Researcher: The target is a PadR family transcriptional regulator from Saliphagus, possibly a single domain of it, and the binder is a 70-residue minibinder.

Target sequence: MADLTGFQRDLLFVLSGMGTPSGSELMSEVEQSQDRPVLHGRLYSNLDELVEAGYIEKGELDGRTNYYALTDEGYEKLRARHEWEQEHLEARPAADAE

Starting binder: RILSREELIVELSYVASQFGDVVDTEKMSKQDLVEAIASYMRSPAAPKIFDDKRLRYYRELVANHGVPLN

Predicted complex (target, then binder):
């Protein structure tokens, strides 16, 4: 199982809120999330890696537009990561409670 | 939009990979990178590999860098 980069993890989180977007719809959402442009080559190469890893699936509409959807394995990966993040944030000392 | 050399390397590497190629960009100038992308876009295989939006993007990319496709 390949380790995900931060960008790939961001792609999974953005995708989880969108259902089955096209690549261009996903790109627009990622650019808004990062507040900066995203190169087509960066986006699509990382999506292809996520497809190969089994975390997303890729389909074609009418042979002209690719769509992407999170797999069950991809969703479970995101949930596990989110729980791990919550554990560490909740463990933060309350040093500034005063 | 005008891309840097490094950004063009990202785009060429992706395009080449979709044709099953690995390209060595170490000694390629910015112009070399643009012309390589344009060469892939001229291939009759390009419309079979890329959807219309990606084709348009790459064709506009090379045109904006001085290599229009006709």
């Amino acid at each position: 199982m390949a380790d995900l980069t931060g960008f790939q993890r961001d792609l999974l989180f953005v995708l989880s809120g969108m259902g089955t977007p096209s690549g261009s719809e996903l790109m627009s959402e990622v650019e808004q999330s990062q507040d900066r442009p995203v190169l087509h080559g960066r986006l699509y190469s990382n999506l292809d890696e996520l497809v190969e890893a089994g975390y997303i699936e890729k389909g074609e509409l009418d042979g002209r537009t690719n769509y992407y959807a999170l797999t069950d394995e991809g969703y479970e990966k995101l949930r596990a990561r989110h729980e791990w993040e919550q554990e560490h944030l909740e463990a933060r000392p309350a040093a500034d409670a005063e | 939009r005008i891309l840097s050399r490094e950004e063009l390397i990202v785009e060429l590497s992706y395009v080449a990979s979709q044709f099953g190629d690995v390209v060595d960009t170490e000694k390629m100038s910015k112009q070399d990178l643009v012309e390589a992308i344009a060469s892939y876009m001229r291939s009759p295989a390009a419309p079979k590999i890329f959807d219309d939006k990606r084709l348009r993007y790459y064709r506009e990319l090379v045109a904006n860098h001085g290599v229009p496709l006709n």

Where does the binder sit?

Modeller: On a patch of helices and loops. Its first helix lies along target L39, H40, G41, R42, Y44, S45 and D48, while its third reaches target S24, H40 and Y44. All structures and outcomes here are computed predictions, with nothing measured in a lab.

Researcher: Take E11Q, Y14F and R54E together. Binder E11 rests on target L39 and hydrogen-bonds to the backbone of H40 and G41. Binder Y14 lies against target G41, Y44 and S45, and binder R54 against target Y44. Does this do anything to binding?

Modeller: Yes, it is predicted to weaken it greatly. The mutant has no reliable bound structure, so I can't describe new contacts or single out a substitution. The starting design remains the current lead.

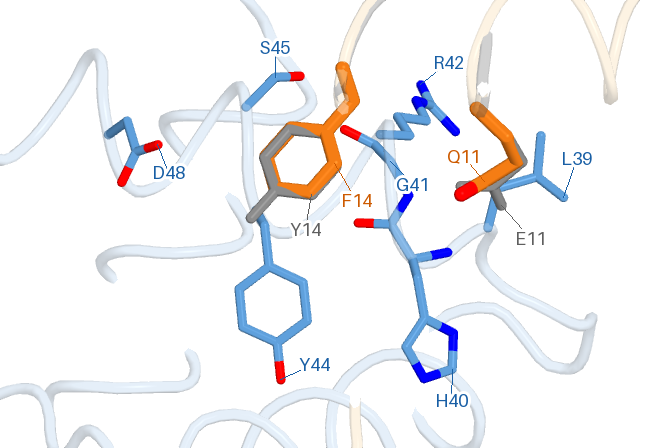
Y14F and E11Q overlaid on the earlier pose near target L39, H40, G41 and Y44, with old side chains gray, new ones orange and target residues blue. Throughout, dashed lines are the polar contacts of just the one model drawn; only those that persist from model to model count as bonds in the text.

Researcher: Next, E7K, Y14F and D51S. Binder E7 contacts target L39, Y14 sits as before, and binder D51 grazes target R64. Does this mutant bind more tightly or more loosely?

Modeller: Much more loosely, by prediction, and again its placement is uncertain. Both mutants share Y14F, so the tyrosine hydroxyl may matter, but the accompanying substitutions could equally be responsible.

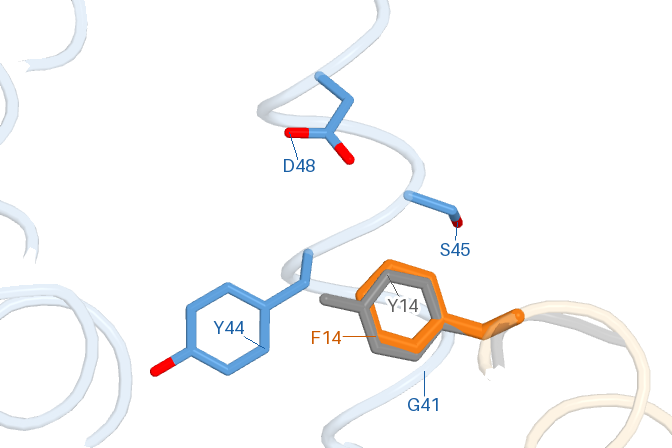
Y14F overlaid on the earlier pose, with target G41, Y44, S45 and D48.

Researcher: Binder K53, in the third helix, hydrogen-bonds to target S24. Does K53E gain or lose affinity?

Modeller: It gains a great deal of predicted affinity. The glutamate lies against target S24 and hydrogen-bonds to target H40 and Y44. The backbones of binder P47, F50 and D52 also form hydrogen bonds with target R64, although binder V10 loses touch with target R42. This pocket probably suits a hydrogen-bond acceptor better than lysine's positive donor group, letting the neighbouring loop settle. K53E becomes the current lead.

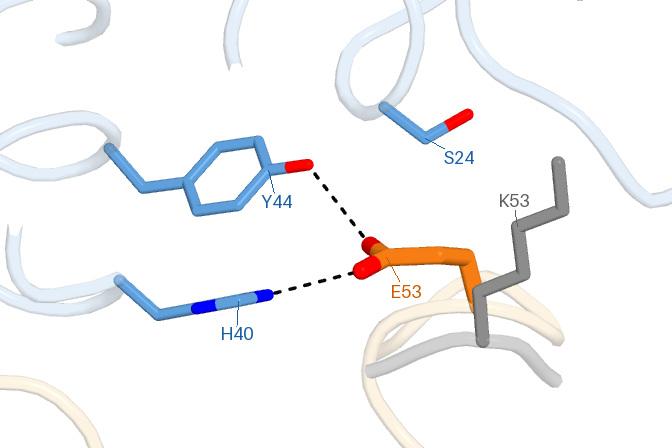
K53E with target S24, H40 and Y44.

Researcher: Binder Y14 still covers target G41, Y44 and S45, and binder F50 and E53 make the contacts you just described. How would Y14L, F50D and E53T change the interaction?

Modeller: They would be expected to weaken it severely, and no dependable complex emerges. Two aromatic rings disappear and the glutamate gives way to a shorter, neutral side chain. Any of these could be costly.

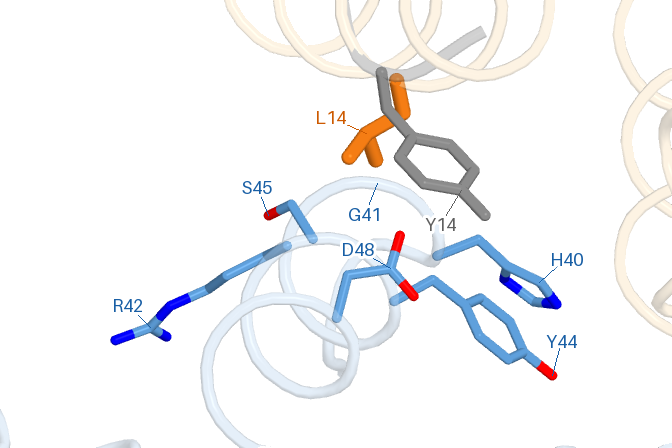
Y14L overlaid on the earlier pose, with target G41, Y44 and S45 among the surrounding residues.

Researcher: Binder D51, in the loop before the third helix, only brushes target R64, T65 and N66. Would D51S alone help or hurt?

Modeller: Hurt, and badly, in the prediction. The binder no longer has a well-defined position. Such light contacts don't explain so large a loss. The aspartate may shape the loop, or its charge may suit the nearby target arginine. This also makes Y14F harder to blame in the earlier mutant containing D51S.

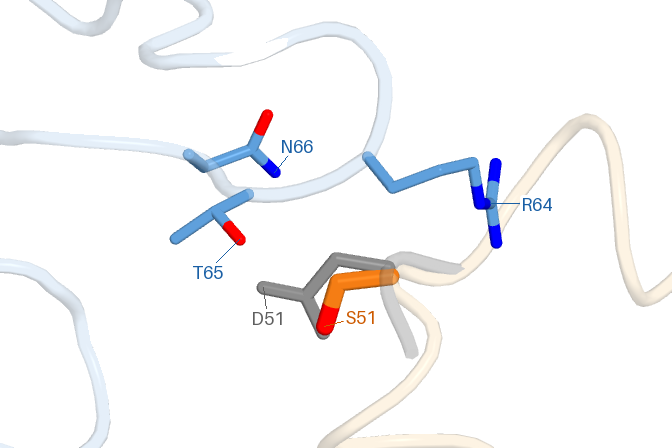
D51S overlaid on the earlier pose, with target R64, T65 and N66.

Researcher: Suppose someone swaps in V10K, Y14S and D52A. Binder V10 touches target L39 and G41, and Y14 is as before. Binder D52 lies against target R64, making a salt bridge and a backbone-to-backbone hydrogen bond. Is that an upgrade?

Modeller: No, a large predicted downgrade, without a trustworthy pose. It puts a charge at a nonpolar contact, removes a ring and deletes the salt bridge's acid. Each is a plausible cost, but they can't be separated.

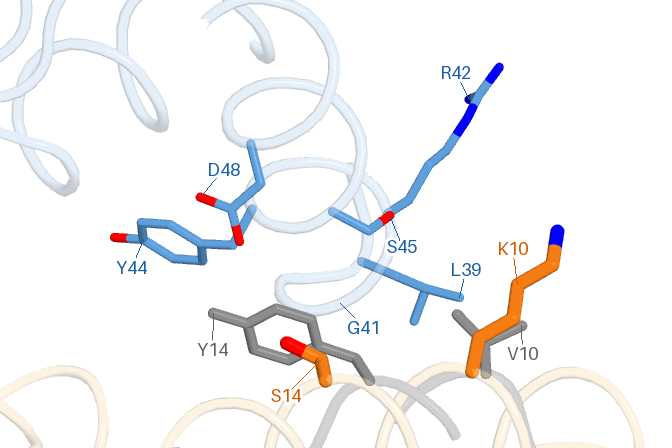
Y14S and V10K with target L39, G41, R42, Y44, S45 and D48.

Researcher: Now E6D, R54Q and V62A. Binder R54 rests on target Y44, while binder E6 and V62 have no lasting target contact. Do these affect binding at all?

Modeller: Yes, they strengthen predicted binding. Binder Q54 keeps the contact with target Y44, and the other two positions stay out of the interface. Binder D51 now nestles against target T65 and N66 and hydrogen-bonds to the N66 backbone. Binder E53 gives up its bonds to target H40 and Y44 and sits by S22, S24 and T65, while binder E11 loses target L39. Closer seating of the loop may explain the gain, though no one substitution can take the credit. All three join K53E in the current lead.

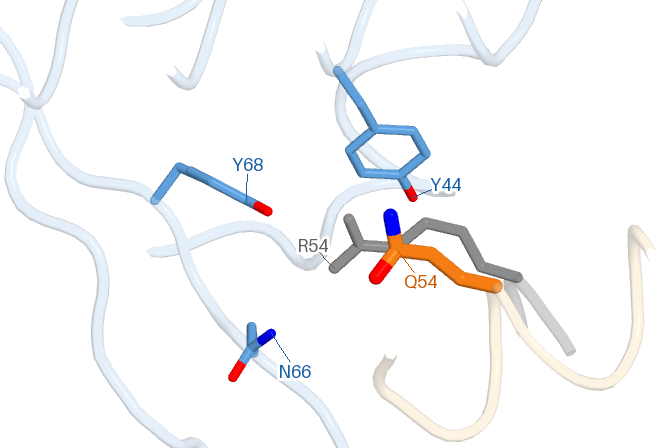
R54Q with target Y44, N66 and Y68.

Researcher: Binder Y14 spans target G41, Y44 and S45. Does Y14V by itself bind more tightly or more loosely than the current lead?

Modeller: More loosely, as modelled. Valine reaches only target G41. Binder Q54 and Y58 pick up contact with target H40, but binder V10 leaves target G41 and binder Q18 loses its hydrogen bond to target D48. Glycine has no side chain, so it leaves room that a broad ring probably fills better than valine can.

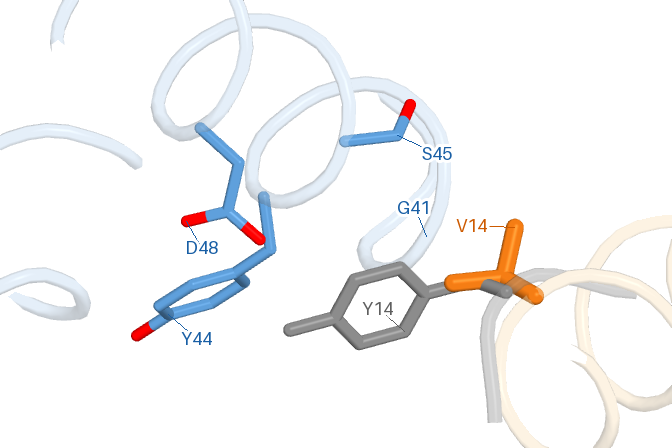
Y14V with target G41, Y44, S45 and D48.

Researcher: Consider T25Y, A36H and E53F. Binder T25 and A36 make no steady target contact. Binder E53 hydrogen-bonds to target S22 and S24, including the S24 backbone, and touches T65. Is affinity gained or lost?

Modeller: Predicted affinity is lost. Binder F53 lies against target G23, S24, H40 and Y44, but its ring cannot replace those hydrogen bonds. Binder D51 also loses target T65. The pocket seems to want polar partners more than bulk, although the other two substitutions, still clear of the target, could contribute.

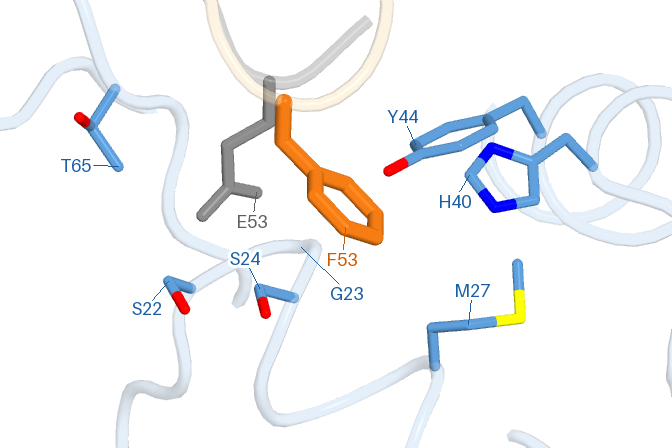
E53F with target S22, G23, S24, H40, Y44 and T65.

Researcher: How would Q18Y, D51R and L55W change the interaction? Binder Q18 hydrogen-bonds to target D48, binder D51 holds target T65 and N66, and binder L55 skims target R64.

Modeller: They would weaken it sharply, according to the prediction. None of the new side chains keeps a steady target contact, and the backbone bonds from binder P47, F50 and D52 to target R64 all vanish. An arginine near R64 may repel it, but that is only one candidate cause.

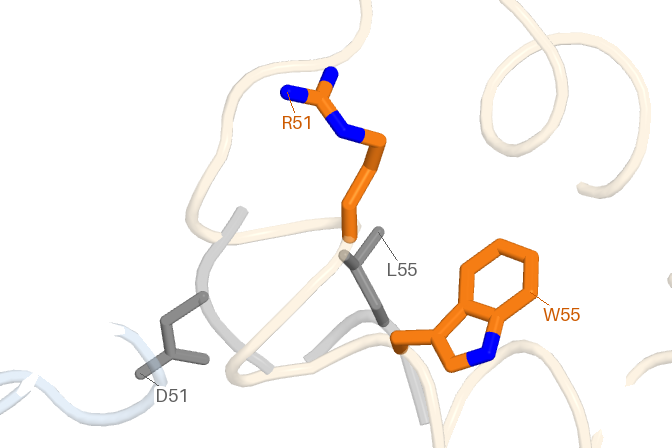
D51R and L55W, with the old binder overlaid on the new pose and no target residue near enough to draw.

Researcher: Binder A46 is a loop residue with no regular target contact. Would A46P help or hurt?

Modeller: It is predicted to hurt. The proline makes no steady contact either, yet binder P47 and F50 lose their bonds to target R64, and binder E53 trades target S22 for H40. Proline restricts the backbone, so it likely bends the loop away from the shape that receives R64.

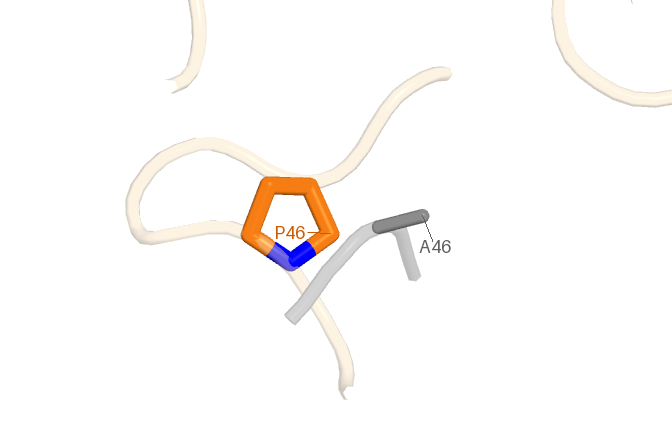
A46P, with no target residue near enough to draw.

Researcher: Suppose we use E35R, P47K and Q54R. Binder E35 is off the interface, the backbone of binder P47 bonds to target R64, and binder Q54 rests on target Y44. An upgrade?

Modeller: No, a predicted downgrade. Binder R35 stays off the interface and binder R54 still touches target Y44, but binder K47 lacks the bond to target R64. Binder E53 also loses target S22 and T65. All three substitutions make the binder more positive, which may be unfavorable near R64, though their shares are unknown.

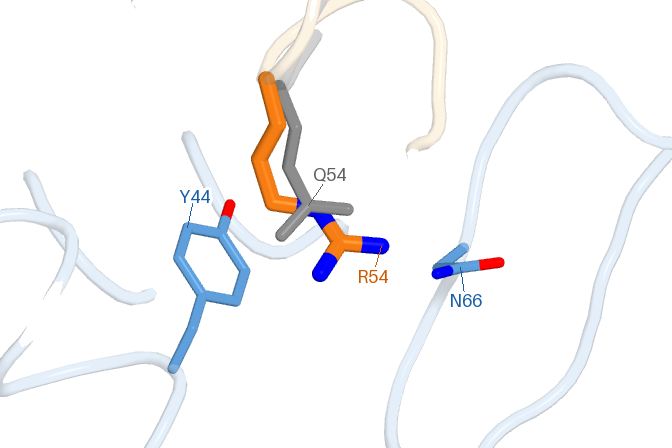
Q54R with target Y44 and N66.

Researcher: Binder D51 sits against target T65 and N66 and bonds to the N66 backbone. Does D51F do anything to binding?

Modeller: Yes, it weakens it in the prediction. The ring spreads over target K58, E60, R64, T65 and N66, but the hydrogen bond is gone. Binder E53 shifts from target S22 and the S24 backbone toward H40 and Y44, and binder Q18 loses target D48. With serine also faring poorly, this position seems to need aspartate's particular charge and shape more than extra contact area.

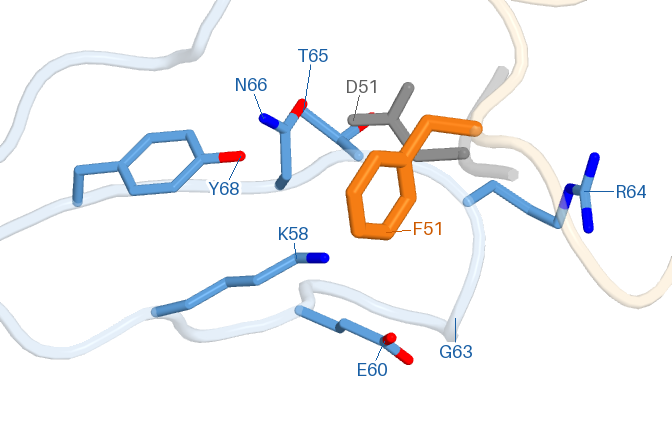
D51F with target K58, E60, R64, T65 and N66.

Researcher: Binder P47 bonds to target R64 through its backbone. Is P47E alone tighter or looser?

Modeller: Neither; it is expected to bind about as well. Glutamate keeps the same backbone bond, which evidently doesn't require proline. That bond was absent in the mutant carrying lysine here, so not every side chain need be tolerated. The current lead keeps P47.

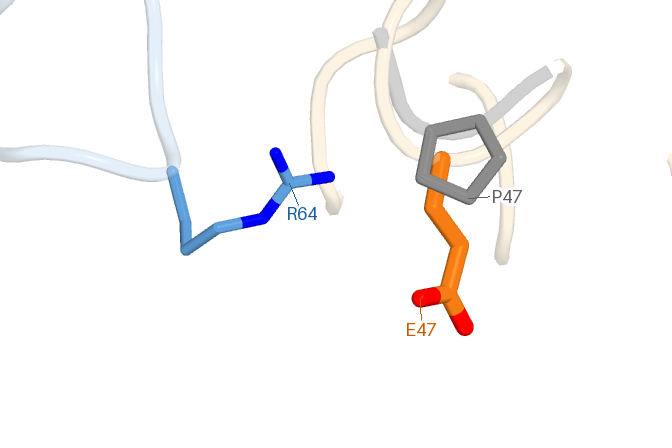
P47E with target R64.

Researcher: Binder L55 only just reaches target R64. Does L55D gain or lose affinity?

Modeller: Neither; predicted affinity is essentially unchanged. The aspartate makes no lasting target contact. The leucine probably contributes little, and an acid in the vicinity of an arginine doesn't guarantee a salt bridge. L55 stays.

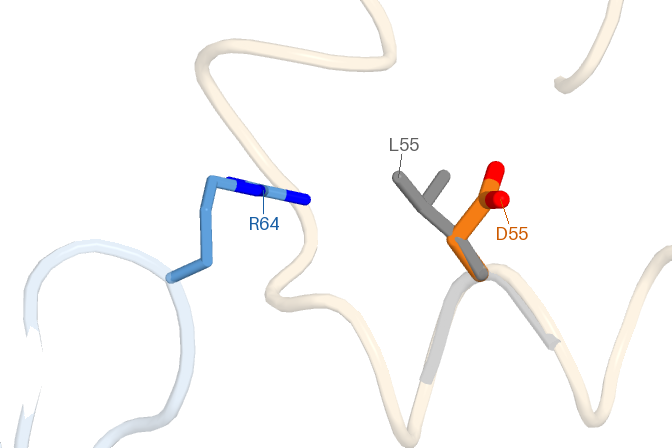
L55D with target R64.

Researcher: Binder Y57, in the third helix, lies against target H40. How would Y57S change the interaction?

Modeller: It would be expected to weaken it. Serine still touches target H40 and even hydrogen-bonds to it, but binder Q18 loses its bond to target D48. The tyrosine's broad face probably steadies the binder in a way that one small polar contact cannot.

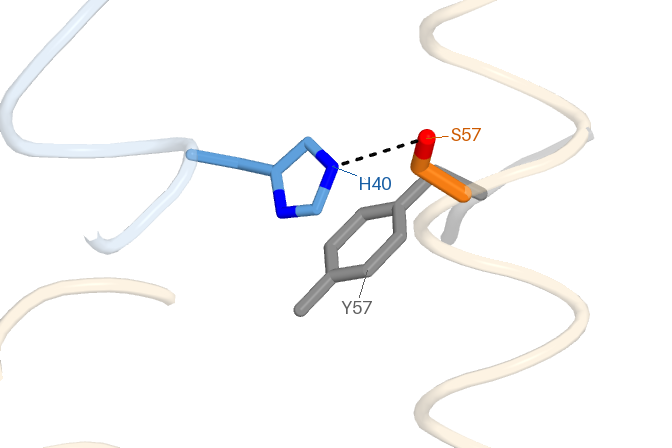
Y57S with target H40.

Researcher: Which design is best overall?

Modeller: The one carrying E6D, K53E, R54Q and V62A. It has a confidently modelled interface and is predicted to bind far better than the start.

Final binder: RILSRDELIVELSYVASQFGDVVDTEKMSKQDLVEAIASYMRSPAAPKIFDDEQLRYYRELAANHGVPLN

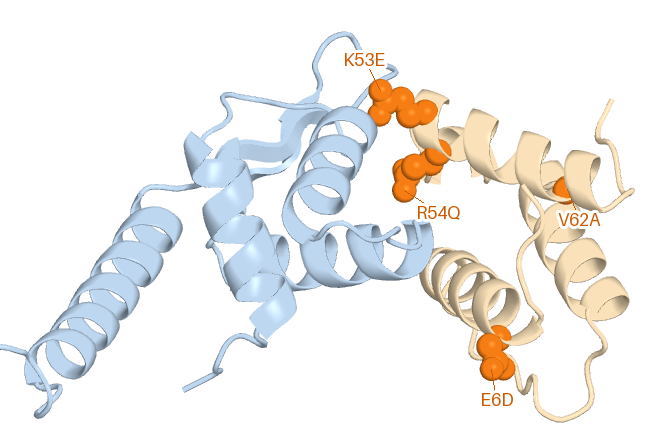
The final complex, with the target pale blue, the binder pale orange and side chains that differ from the start as orange spheres.

Researcher: So what does this target want from a binder?

Modeller: The predictions favor glutamate at binder position 53, accepting hydrogen bonds around target S22 and S24, and aspartate at 51, beside target T65 and N66. They favor large tyrosine side chains at binder 14, over target G41, Y44 and S45, and at 57, against target H40. They also favor a loop shaped so that binder backbone positions 47, 50 and 52 bond to target R64.

The best design further has binder L3, E7 and V10 on target L39, binder E11 bonded to the target H40 and G41 backbone, and binder Q18, D52 and Q54 paired with target D48, R64 and Y44 respectively. None of these is changed in isolation, so their individual worth is less certain. Binder 47 tolerates glutamate and 55 tolerates aspartate. The predictions argue against shrinking either tyrosine, replacing the acids at 51 and 53, putting proline at 46 and, more tentatively, adding positive charge near target R64.